A tryptophan on one of the helices of our target, a bacterial toxin, offered a binder both a broad ring to lean on and a backbone to hydrogen-bond with. Nearby lay a short strand and a patch of aromatic and aliphatic side chains.

The toxin had this sequence: MARFEYNSEKSKTNKERHGIDFDEARELWEGTHVIIPAKNVLGENRYAILGLVRKRVHMAIYTERGAGIRIISCHKADKRWVNLYEKSIKG

The starting binder was this nanobody: QVQLQESGGGLVQAGGSLRLSCAASGHTFSISAMGWFRQAPGKEREFVGAINPVIGKTSYADSVKDRFTISRDNAKNTVYLEMNNLKPEDTAVYYCAAQHVYSKGNRRSSLFNYWGQGTQVTVSS

Structure prediction before any mutation:
């Protein structure tokens, strides 16, 4: 399994605001998911992943860190992203 | 964008072994699944096996299960296909492929976004 990292204060804040911390967000990579090709932001590539947590589509933003993954944010996906997820997995 | 380059193909006697490599470059952290297809002359391209490079889960076609192994080196963004106990019917062009979608049981070539140029494997009797 690839190494995951994150800022612990951001994970706590994400839990308070969105009901999910970044330990739970790792589930996105284990189930059916879609990754949106990244854009470079301030010299680093940022990616979006769409997948299921507790049977709900969630979106996480992450960046690469060496050979590992740094999670930046995670929340329930809005309708536009849910629609993209559903279309993508039907392929 | 992702680019894929295969290497390691060649001629091998039946019963032999061969290891193929697929190096990925570009936005490699966008890859949800990476794998191998093969195509023999006059046949449709068929699934060989795949790996989720983040979690390391693998799947294989029944025809190659127990003989072929897929592994990864995330530091090198490279996936390997180790082929053992090769048979003449394994003769094909082997293609590396990658996609942005991970779904258990998803083996259709139409779902893979990126393809290498292919590497020939020839198994003589």
């Amino acid at each position: 399994m690839a190494r995951f990292e994150y800022n612990s204060e951001k994970s706590k804040t994400n839990k308070e605001r969105h009901g999910i911390d970044f330990d739970e967000a790792r589930e996105l990579w284990e189930g059916t998911h879609v990754i949106i090709p990244a854009k470079n932001v301030l010299g680093e590539n940022r990616y979006a992943i769409l997948g299921l947590v507790r049977k709900r589509v969630h979106m996480a933003i992450y960046t690469e860190r060496g050979a590992g993954i740094r999670i930046i944010s995670c929340h329930k996906a809005d309708k536009r992203w849910v629609n993209l997820y559903e279309k993508s997995i039907k392929g | 964008q992702v680019q894929l380059q295969e290497s390691g193909g060649g001629l091998v006697q039946a019963g032999g072994s061969l290891r193929l490599s697929c190096a990925a470059s570009g936005h490699t952290f966008s890859i949800s699944a990476m794998g191998w297809f093969r195509q023999a002359p006059g046949k449709e391209r068929e699934f060989v096996g795949a790996i989720n490079p983040v979690i390391g889960k693998t799947s294989y076609a029944d025809s190659v299960k127990d003989r072929f192994t897929i592994s990864r080196d995330n530091a090198k963004n490279t996936v390997y296909l180790e082929m053992n106990n090769l048979k003449p019917e394994d003769t094909a062009v082997y293609y590396c492929a990658a996609q942005h979608v991970y779904s258990k049981g998803n083996r259709r070539s139409s779902l893979f976004n990126y393809w290498g140029q292919g590497t020939q494997v020839t198994v003589s009797s």

All the structures and outcomes you will hear about were predicted by computer, and none was tested in the laboratory. Numbering runs sequentially along each chain, without an antibody scheme. Changes are always in the binder, and the residues they touch are always the toxin's. Each design was built from, and compared with, the best so far, which I'll call the working design.

We begin in CDR1, with Phe29Pro, Ser30Arg and Ser32Trp. Phe29 had nestled among the toxin's Tyr47, Glu64, Ala67, Gly68 and Ile69, its backbone hydrogen-bonded to Tyr62. Ser30 had leaned on Tyr47, and Ser32 had hydrogen-bonded to His33. As modeled, these changes appeared to impair binding severely. No reliable pose emerged. Proline lacks both an aromatic ring and a backbone NH, though the two bulky newcomers may have mattered as much.

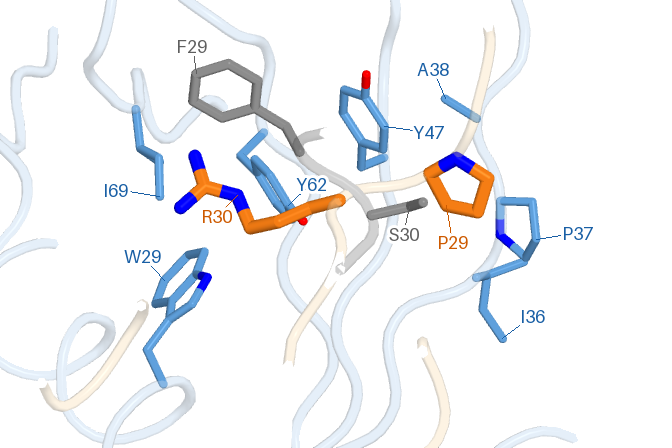
Phe29Pro and Ser30Arg are laid onto the earlier pose near the toxin's Tyr47, Tyr62 and Ile69, with old side chains gray, new ones orange and target residues blue. Throughout, dashed lines are the polar contacts of just the one model drawn; the text follows the consensus of the predictions, so the two can differ.

Next came His27Tyr, Val101Ala, Tyr102Glu and Leu111Ala. His27 had only grazed the toxin. In CDR3, Val101 had touched Val34, Ser88 and Ile89, Tyr102 had covered Gly31 and His33 while pairing backbones with the latter, and Leu111 had rested on Gly91. The changes made the nanobody a far worse predicted binder. It could not be placed with confidence, perhaps because CDR3 had lost so much nonpolar surface.

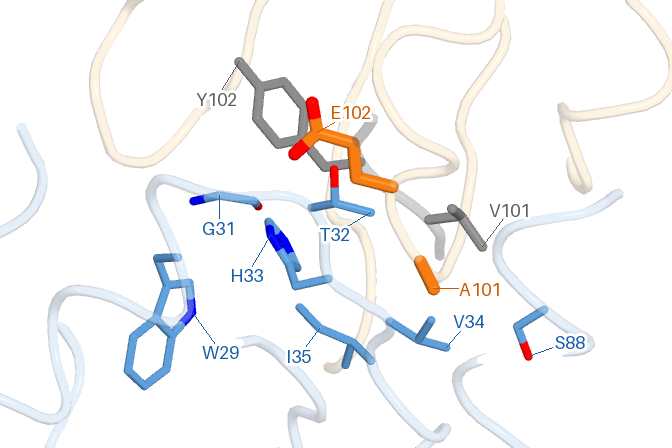
Tyr102Glu and Val101Ala are laid onto the earlier pose near the toxin's Gly31, His33 and Val34.

Another design combined Phe29Tyr, Ser32Arg, Val101Leu and Leu111Glu, replacing side chains that had met the Tyr47 patch, His33, Val34 and Gly91, respectively. There was reason to expect much weaker binding. The pose was uncertain. Crowding was one possibility, since the first three replacements were all larger.

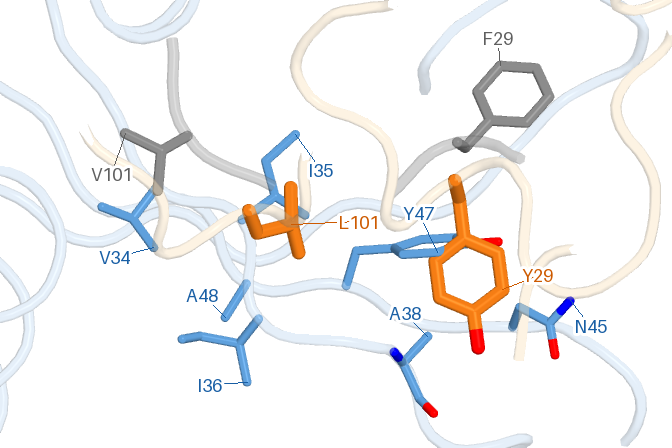
Phe29Tyr and Val101Leu are laid onto the earlier pose near the toxin's Val34 and Tyr47.

Ser32Asn, Ile55Leu and Tyr102Arg followed. Ser32 and Tyr102 had shared the toxin's His33, while Ile55, in CDR2, had touched Met1, Trp29 (our tryptophan) and Glu30. This set was expected to weaken the complex greatly. No dependable arrangement appeared, and altering two partners of His33 together may have been too much.

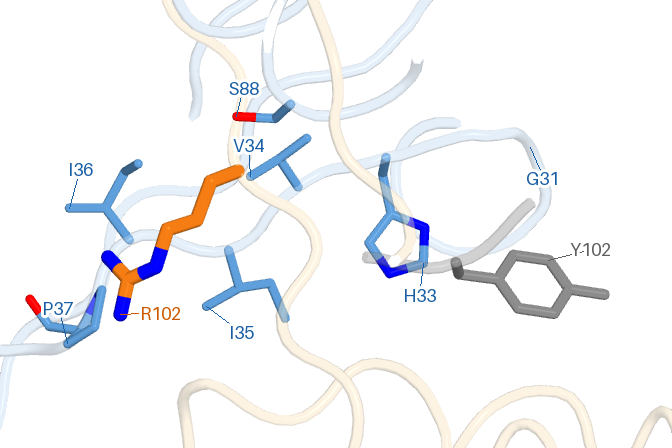
Tyr102Arg is laid onto the earlier pose near the toxin's Gly31 and His33.

Then came Ile55Val and Gly105Arg. Ile55 had spanned Met1, Trp29 and Glu30, and Gly105 had made no lasting contact. Under these changes, predicted binding was better, and this became the working design. Val55 kept Trp29 and Glu30 but released Met1, Arg105 found no steady partner, and Val101 left Ser88. The contacts did not explain the gain, and neither change was tested alone.

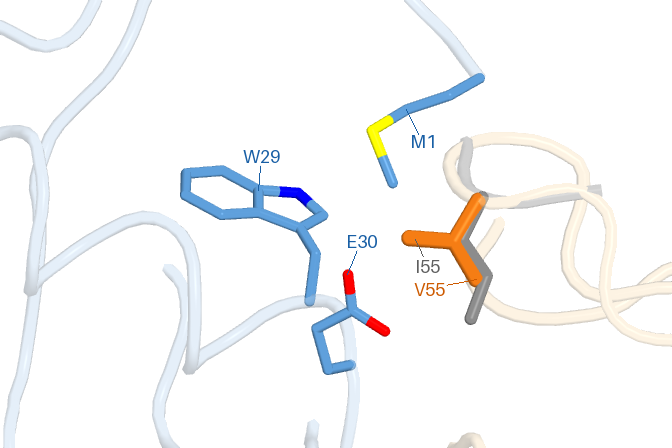
Ile55Val is shown beside the toxin's Met1, Trp29 and Glu30.

Val101Ala and Tyr102His altered neighbors that had lain against Val34 and Ile89, and against Gly31 and His33. The variant was predicted to bind far less tightly than the working design. It had no convincing pose. Both side chains had shrunk, plausibly leaving too little packing along the toxin's strand.

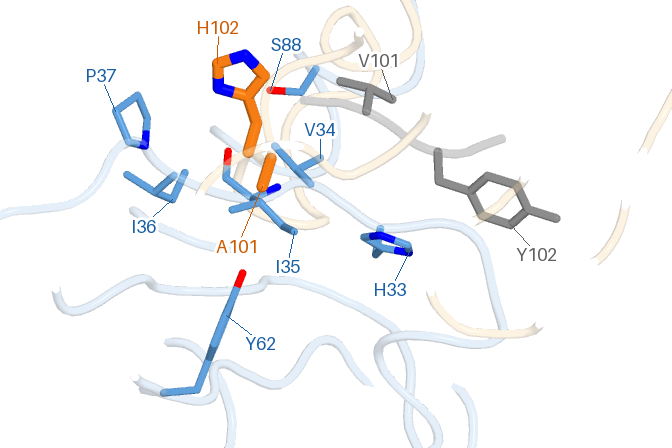
Tyr102His and Val101Ala are laid onto the earlier pose near the toxin's His33 and Val34.

His27Thr was paired with Ser32Arg. His27 had brushed Ala38, Asn45 and Tyr47, whereas Ser32 had sat directly against His33. In the model, the pair appeared to impair binding badly. The complex could not be settled. I would suspect the arginine, a long side chain in a serine's space, although it was not isolated.

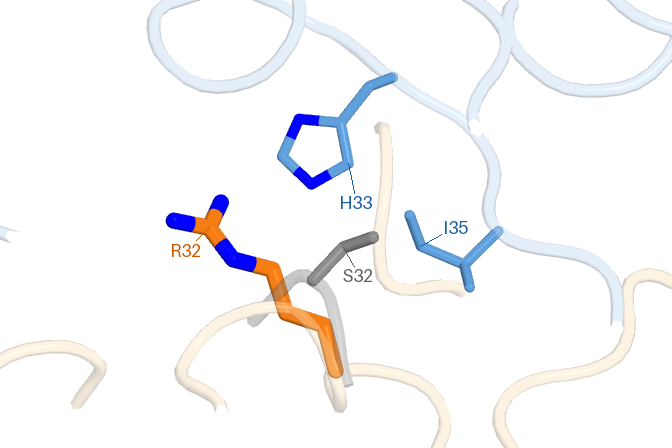
Ser32Arg is shown beside the toxin's His33 and Ile35.

Now consider Phe29Met, Ser30Leu, Ile31Arg and Tyr102Phe. Phe29 and Ser30 had shared Tyr47, Ile31 had skimmed Ile35, and Tyr102 had covered Gly31 and His33. These changes made the nanobody bind far worse in the prediction. Arg31 reached Ile35 and Tyr47 and formed a salt bridge with Glu64, but Met29 lost all steady contact, Leu30 touched only lightly, and Ser32 left His33. Phe102 held His33 without Gly31. A new salt bridge apparently could not repay the disruption of CDR1.

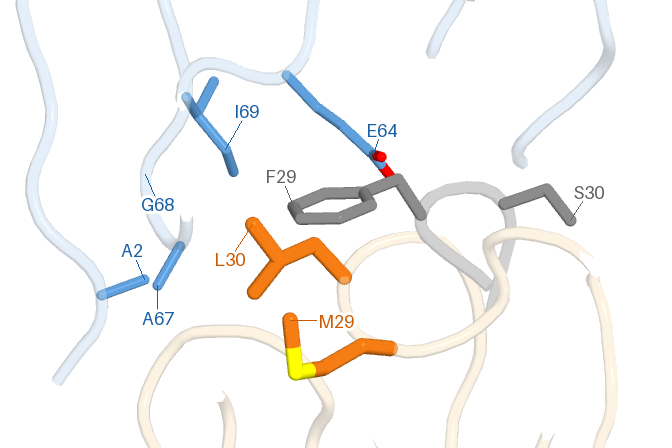
Phe29Met and Ser30Leu are shown near the toxin's Glu64, Ala67, Gly68 and Ile69, with the old binder laid onto the new pose.

Ser30Asp and Lys57Val replaced a serine that had rested on Tyr47 and a lysine just within reach of Glu30. We had reason to expect far weaker binding. No trustworthy pose was found. Both changes made the binder more negative, which may have suited it poorly to a site bearing Glu30 and Glu64.

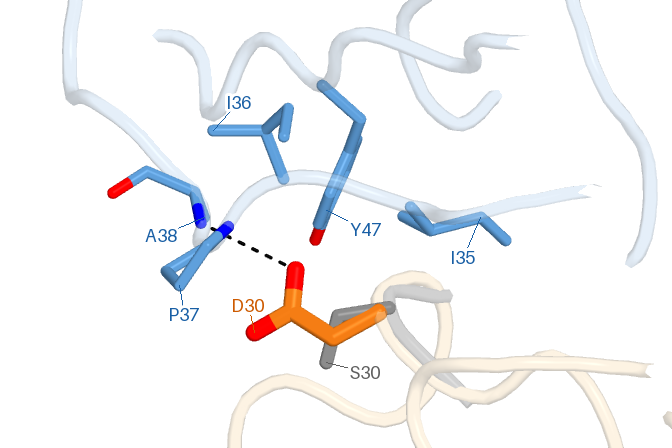
Ser30Asp is shown near the toxin's Ile35, Pro37 and Tyr47.

With Ser32Pro, Tyr102Asn and Leu111Arg, the old residues were two partners of His33 and the leucine on Gly91. The trio was expected to weaken the complex sharply. Its placement was unreliable. Proline may have distorted CDR1 just as the tyrosine ring disappeared from CDR3.

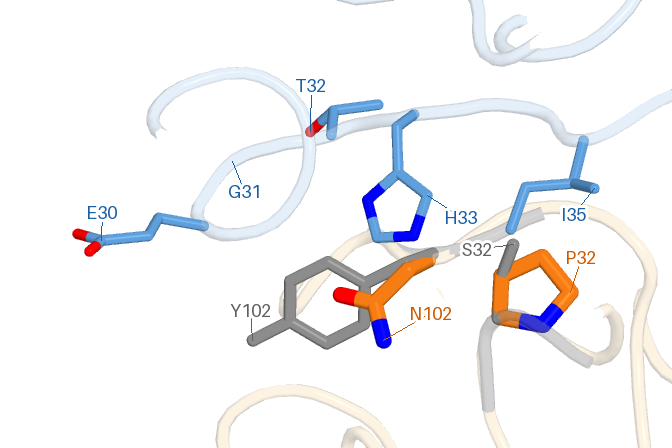
Tyr102Asn and Ser32Pro are shown near the toxin's Gly31, Thr32 and His33.

The next design carried Ser30Phe, Val54Phe, Tyr102Asn and Ser103Asn. Ser30 had touched Tyr47, Tyr102 had covered Gly31 and His33, and Ser103 had grazed Thr32. Val54 had fitted against Phe4, Trp29 and Ile69 while pairing backbones with Ala2. Under this combination, computed binding was worse. Phe30 moved to Ile35, Ile36 and Pro37, Phe54 traded Phe4 for Ile35, and Val55 lost Trp29. Asn102 kept the backbone bond to His33, while Asn103 packed against Thr32 and hydrogen-bonded to the backbone of Ile89. The new rings may have unsettled the existing fit, masking any benefit in CDR3.

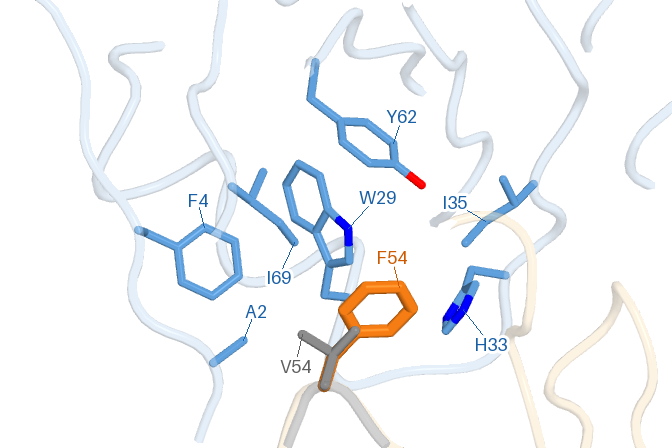
Val54Phe is shown among the toxin's Phe4, Trp29, Ile35 and Ile69.

Phe29Met, Asn52Gln and Arg108Leu came next. Phe29 had filled the Tyr47 patch, Asn52 had hydrogen-bonded to the backbone of Trp29, and Arg108 had brushed Lys90 and Gly91. This variant was predicted to bind less tightly than the working design. Gln52 preserved the hydrogen bond and added His33, and Leu108 made no steady contact. Met29 kept Tyr47, Tyr62 and Glu64 but lost Ala67, Gly68 and Ile69, suggesting that a flexible chain covered this patch less well than a ring.

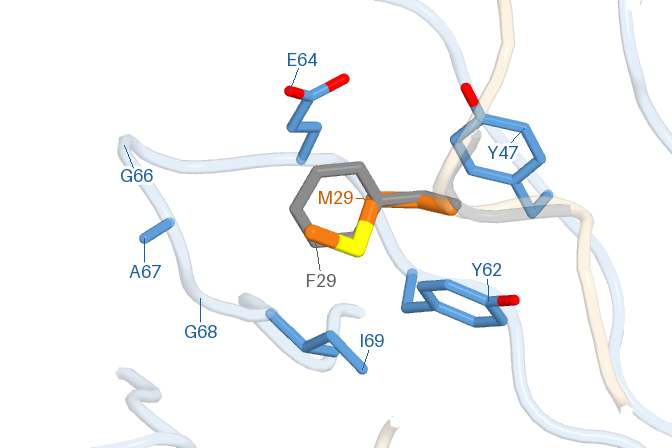
Phe29Met is shown among the toxin's Tyr47, Tyr62, Glu64 and Ile69.

Asn52Ile and His100Leu changed residues that had hydrogen-bonded to the backbones of Trp29 and Ile35, respectively. The modeled effect was a large impairment of binding. No pose inspired confidence. Leucine could in principle keep His100's backbone pairing, but isoleucine could not supply Asn52's side-chain bond, making that the likelier loss.

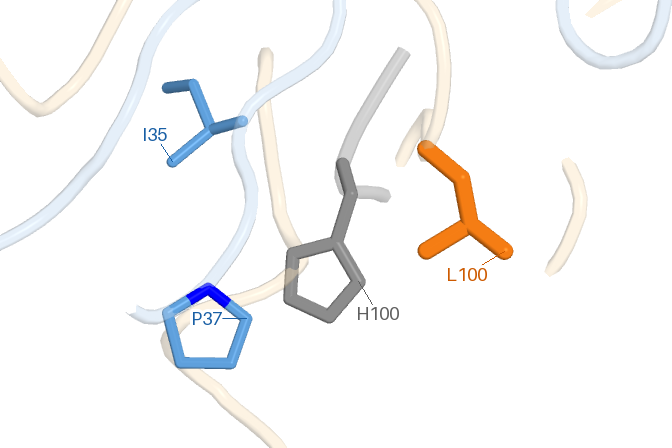
His100Leu is shown beside the toxin's Ile35 and Pro37.

Ser30Tyr and Val55Phe put rings where small residues had touched Tyr47, and Trp29 and Glu30. The pair made the nanobody a much poorer predicted binder. Yet Tyr30 added Ile35, Ile36 and Pro37, and Phe55 added Met1 and Phe4. The contacts offered no explanation, and they remind us that touching more need not mean fitting better.

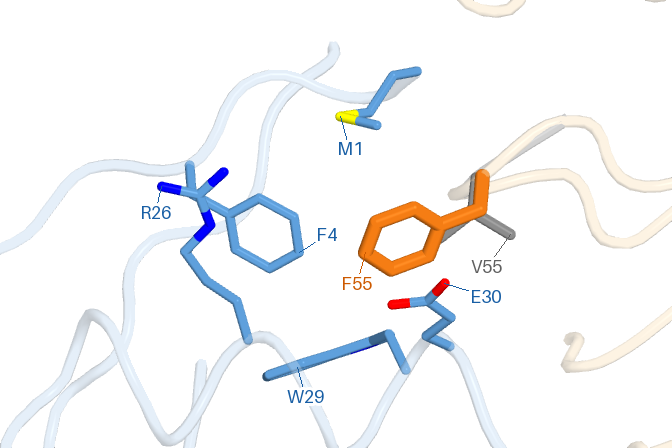
Val55Phe is shown near the toxin's Met1, Phe4, Trp29 and Glu30.

Phe29Val, Val54Phe, Val101Ala and Tyr102Leu spanned all three loops, at residues that had met the Tyr47 patch, Trp29, Val34 and His33. There was reason to expect binding to be much weaker. The pose shifted. Val29 no longer reached Ile69, Phe54 lost Phe4, and Leu102 made only glancing contact. Ala101 took over the backbone bond to Ile35 from His100, and Ser103 took over the one to His33. CDR3 seemed to have slipped by one residue, perhaps because its original side chains had helped set the register.

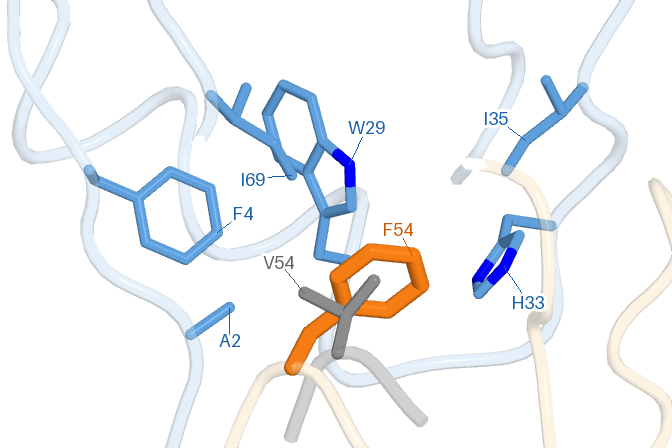
Val54Phe is shown near the toxin's Ala2, Trp29, His33 and Ile35.

Ser32Ala, His100Arg and Ser103Asn replaced the serine bonded to His33, the histidine paired with Ile35, and the serine grazing Thr32. They were expected to strengthen the complex, and all three entered the working design. Ala32 gave up the hydrogen bond but packed against His33 and Ile35. Arg100 kept the backbone pairing and reached Pro37, and Asn103 settled against Thr32. Small size thus seemed more important than a hydroxyl at binder position 32, though the credit could not be divided.

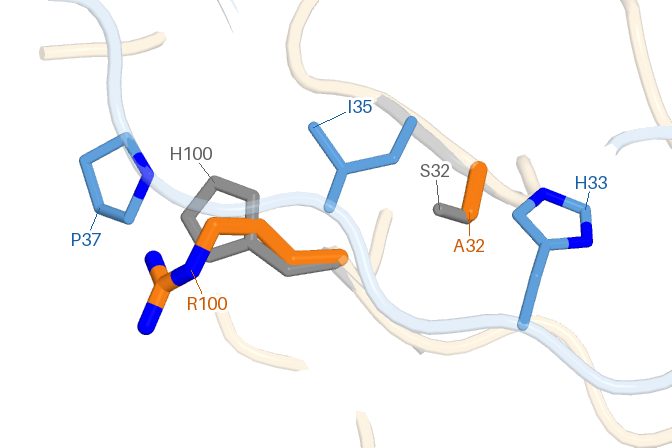
His100Arg and Ser32Ala are shown near the toxin's His33, Ile35 and Pro37.

Then came Ile31Leu, Met34Val, Pro53Trp and Asn113Thr. Ile31 had skimmed Ile35, and the others had no steady contact. Under these changes, predicted binding was better, and the working design took all four. Leu31 still only skimmed Ile35, and the rest stayed clear of the toxin. The binder's framework Asn74 gained a hydrogen bond to the backbone of Met1, while Ala32 lost Ile35. Any benefit was probably indirect, perhaps through loop shape.

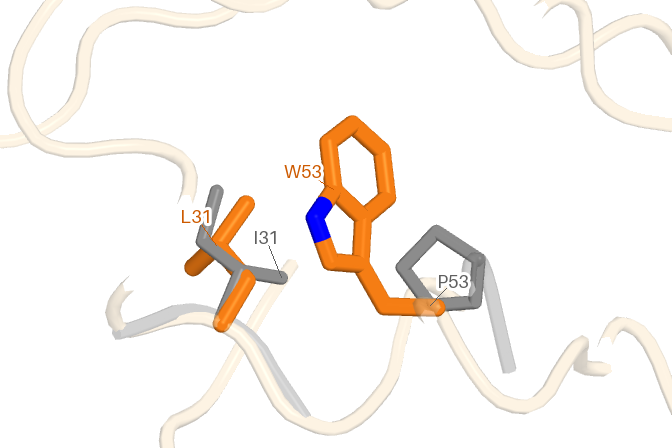
Ile31Leu and Pro53Trp are shown, with no target residue close enough to draw.

Trp53Thr, Val55Ile, Asn103Ser and Arg108Ser followed. Trp53 had no steady partner, Val55 had touched Trp29 and Glu30, and Arg108 had brushed Lys90 and Gly91. Asn103 had rested on Thr32 and, by now, bonded to the backbone of Ile89. The variant was predicted to bind far less tightly than the working design. Ile55 held only Glu30, Ser103 merely grazed Thr32, and Thr53 and Ser108 had no steady partners. Phe29 also lost Ile69, and Asn74 lost Met1. Loosening in several places probably added up.

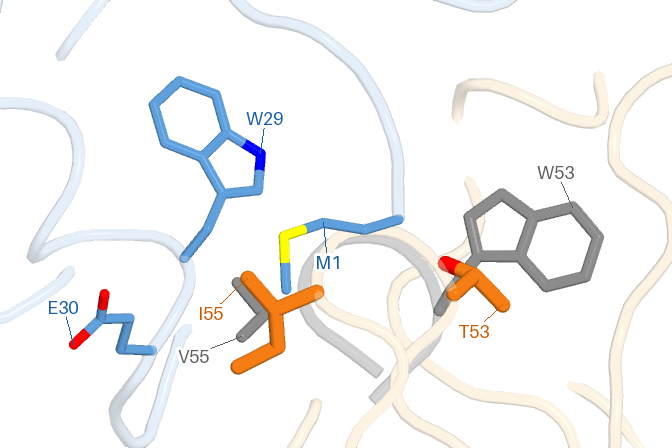
Val55Ile and Trp53Thr are shown near the toxin's Met1, Trp29 and Glu30.

Another design brought together Leu31Tyr, Asn52Lys, Val55Ile and Leu111Glu. Leu31 had skimmed Ile35, Asn52 and Val55 had engaged Trp29, and Leu111 had rested on Gly91. As modeled, the set appeared to impair binding greatly. Tyr31 stayed marginal, Ile55 added Phe4, and Glu111 scarcely reached Gly91. Lys52 bonded to the backbone of Glu30 instead of Trp29, and Val54 lost its pairing with Ala2, suggesting that CDR2 had been nudged out of place.

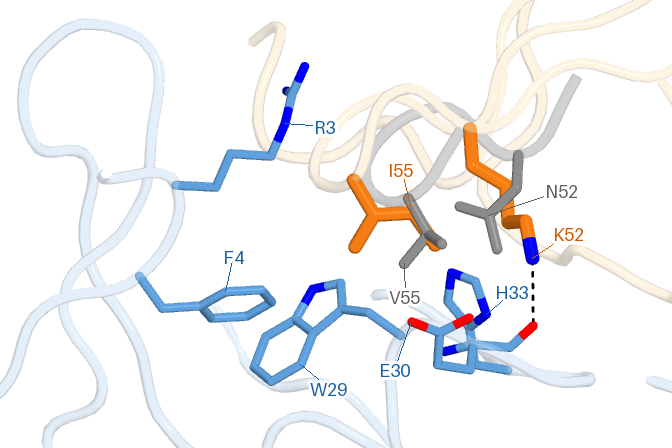
Val55Ile and Asn52Lys are shown near the toxin's Phe4, Trp29, Glu30 and His33.

The best design overall therefore carried Ile55Val and Gly105Arg, then Ser32Ala, His100Arg and Ser103Asn, and then Ile31Leu, Met34Val, Pro53Trp and Asn113Thr. It was predicted to bind far better than the start, with a confidently modeled interface.

Its sequence was: QVQLQESGGGLVQAGGSLRLSCAASGHTFSLAAVGWFRQAPGKEREFVGAINWVVGKTSYADSVKDRFTISRDNAKNTVYLEMNNLKPEDTAVYYCAAQRVYNKRNRRSSLFTYWGQGTQVTVSS

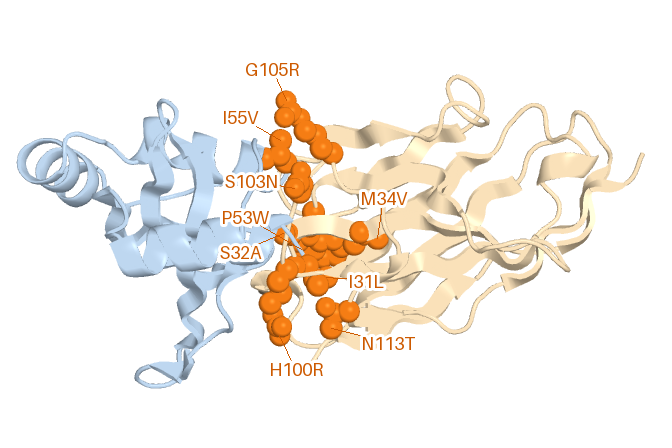
The final complex is shown with the toxin pale blue, the binder pale orange, and side chains differing from the start as orange spheres.

So what did this target want? With the caution that changes always came in groups, the predictions favored phenylalanine at binder position 29, covering the toxin's patch from Tyr47 to Ile69, and small residues at binder positions 30 and 32. Around the toxin's Trp29, they favored Asn52 as a hydrogen-bonding partner and compact valines at 54 and 55, with Lys57 forming a salt bridge to Glu30. In CDR3, they favored Arg100 and Tyr102 pairing backbones with Ile35 and His33, Val101 against Val34, Asn103 reaching Thr32 and Ile89, and leucine at 111 on Gly91. They disfavored designs that added bulk at binder positions 30, 32, 54 or 55, replaced Phe29 or Tyr102, introduced acidic side chains, or disturbed the backbone pairing.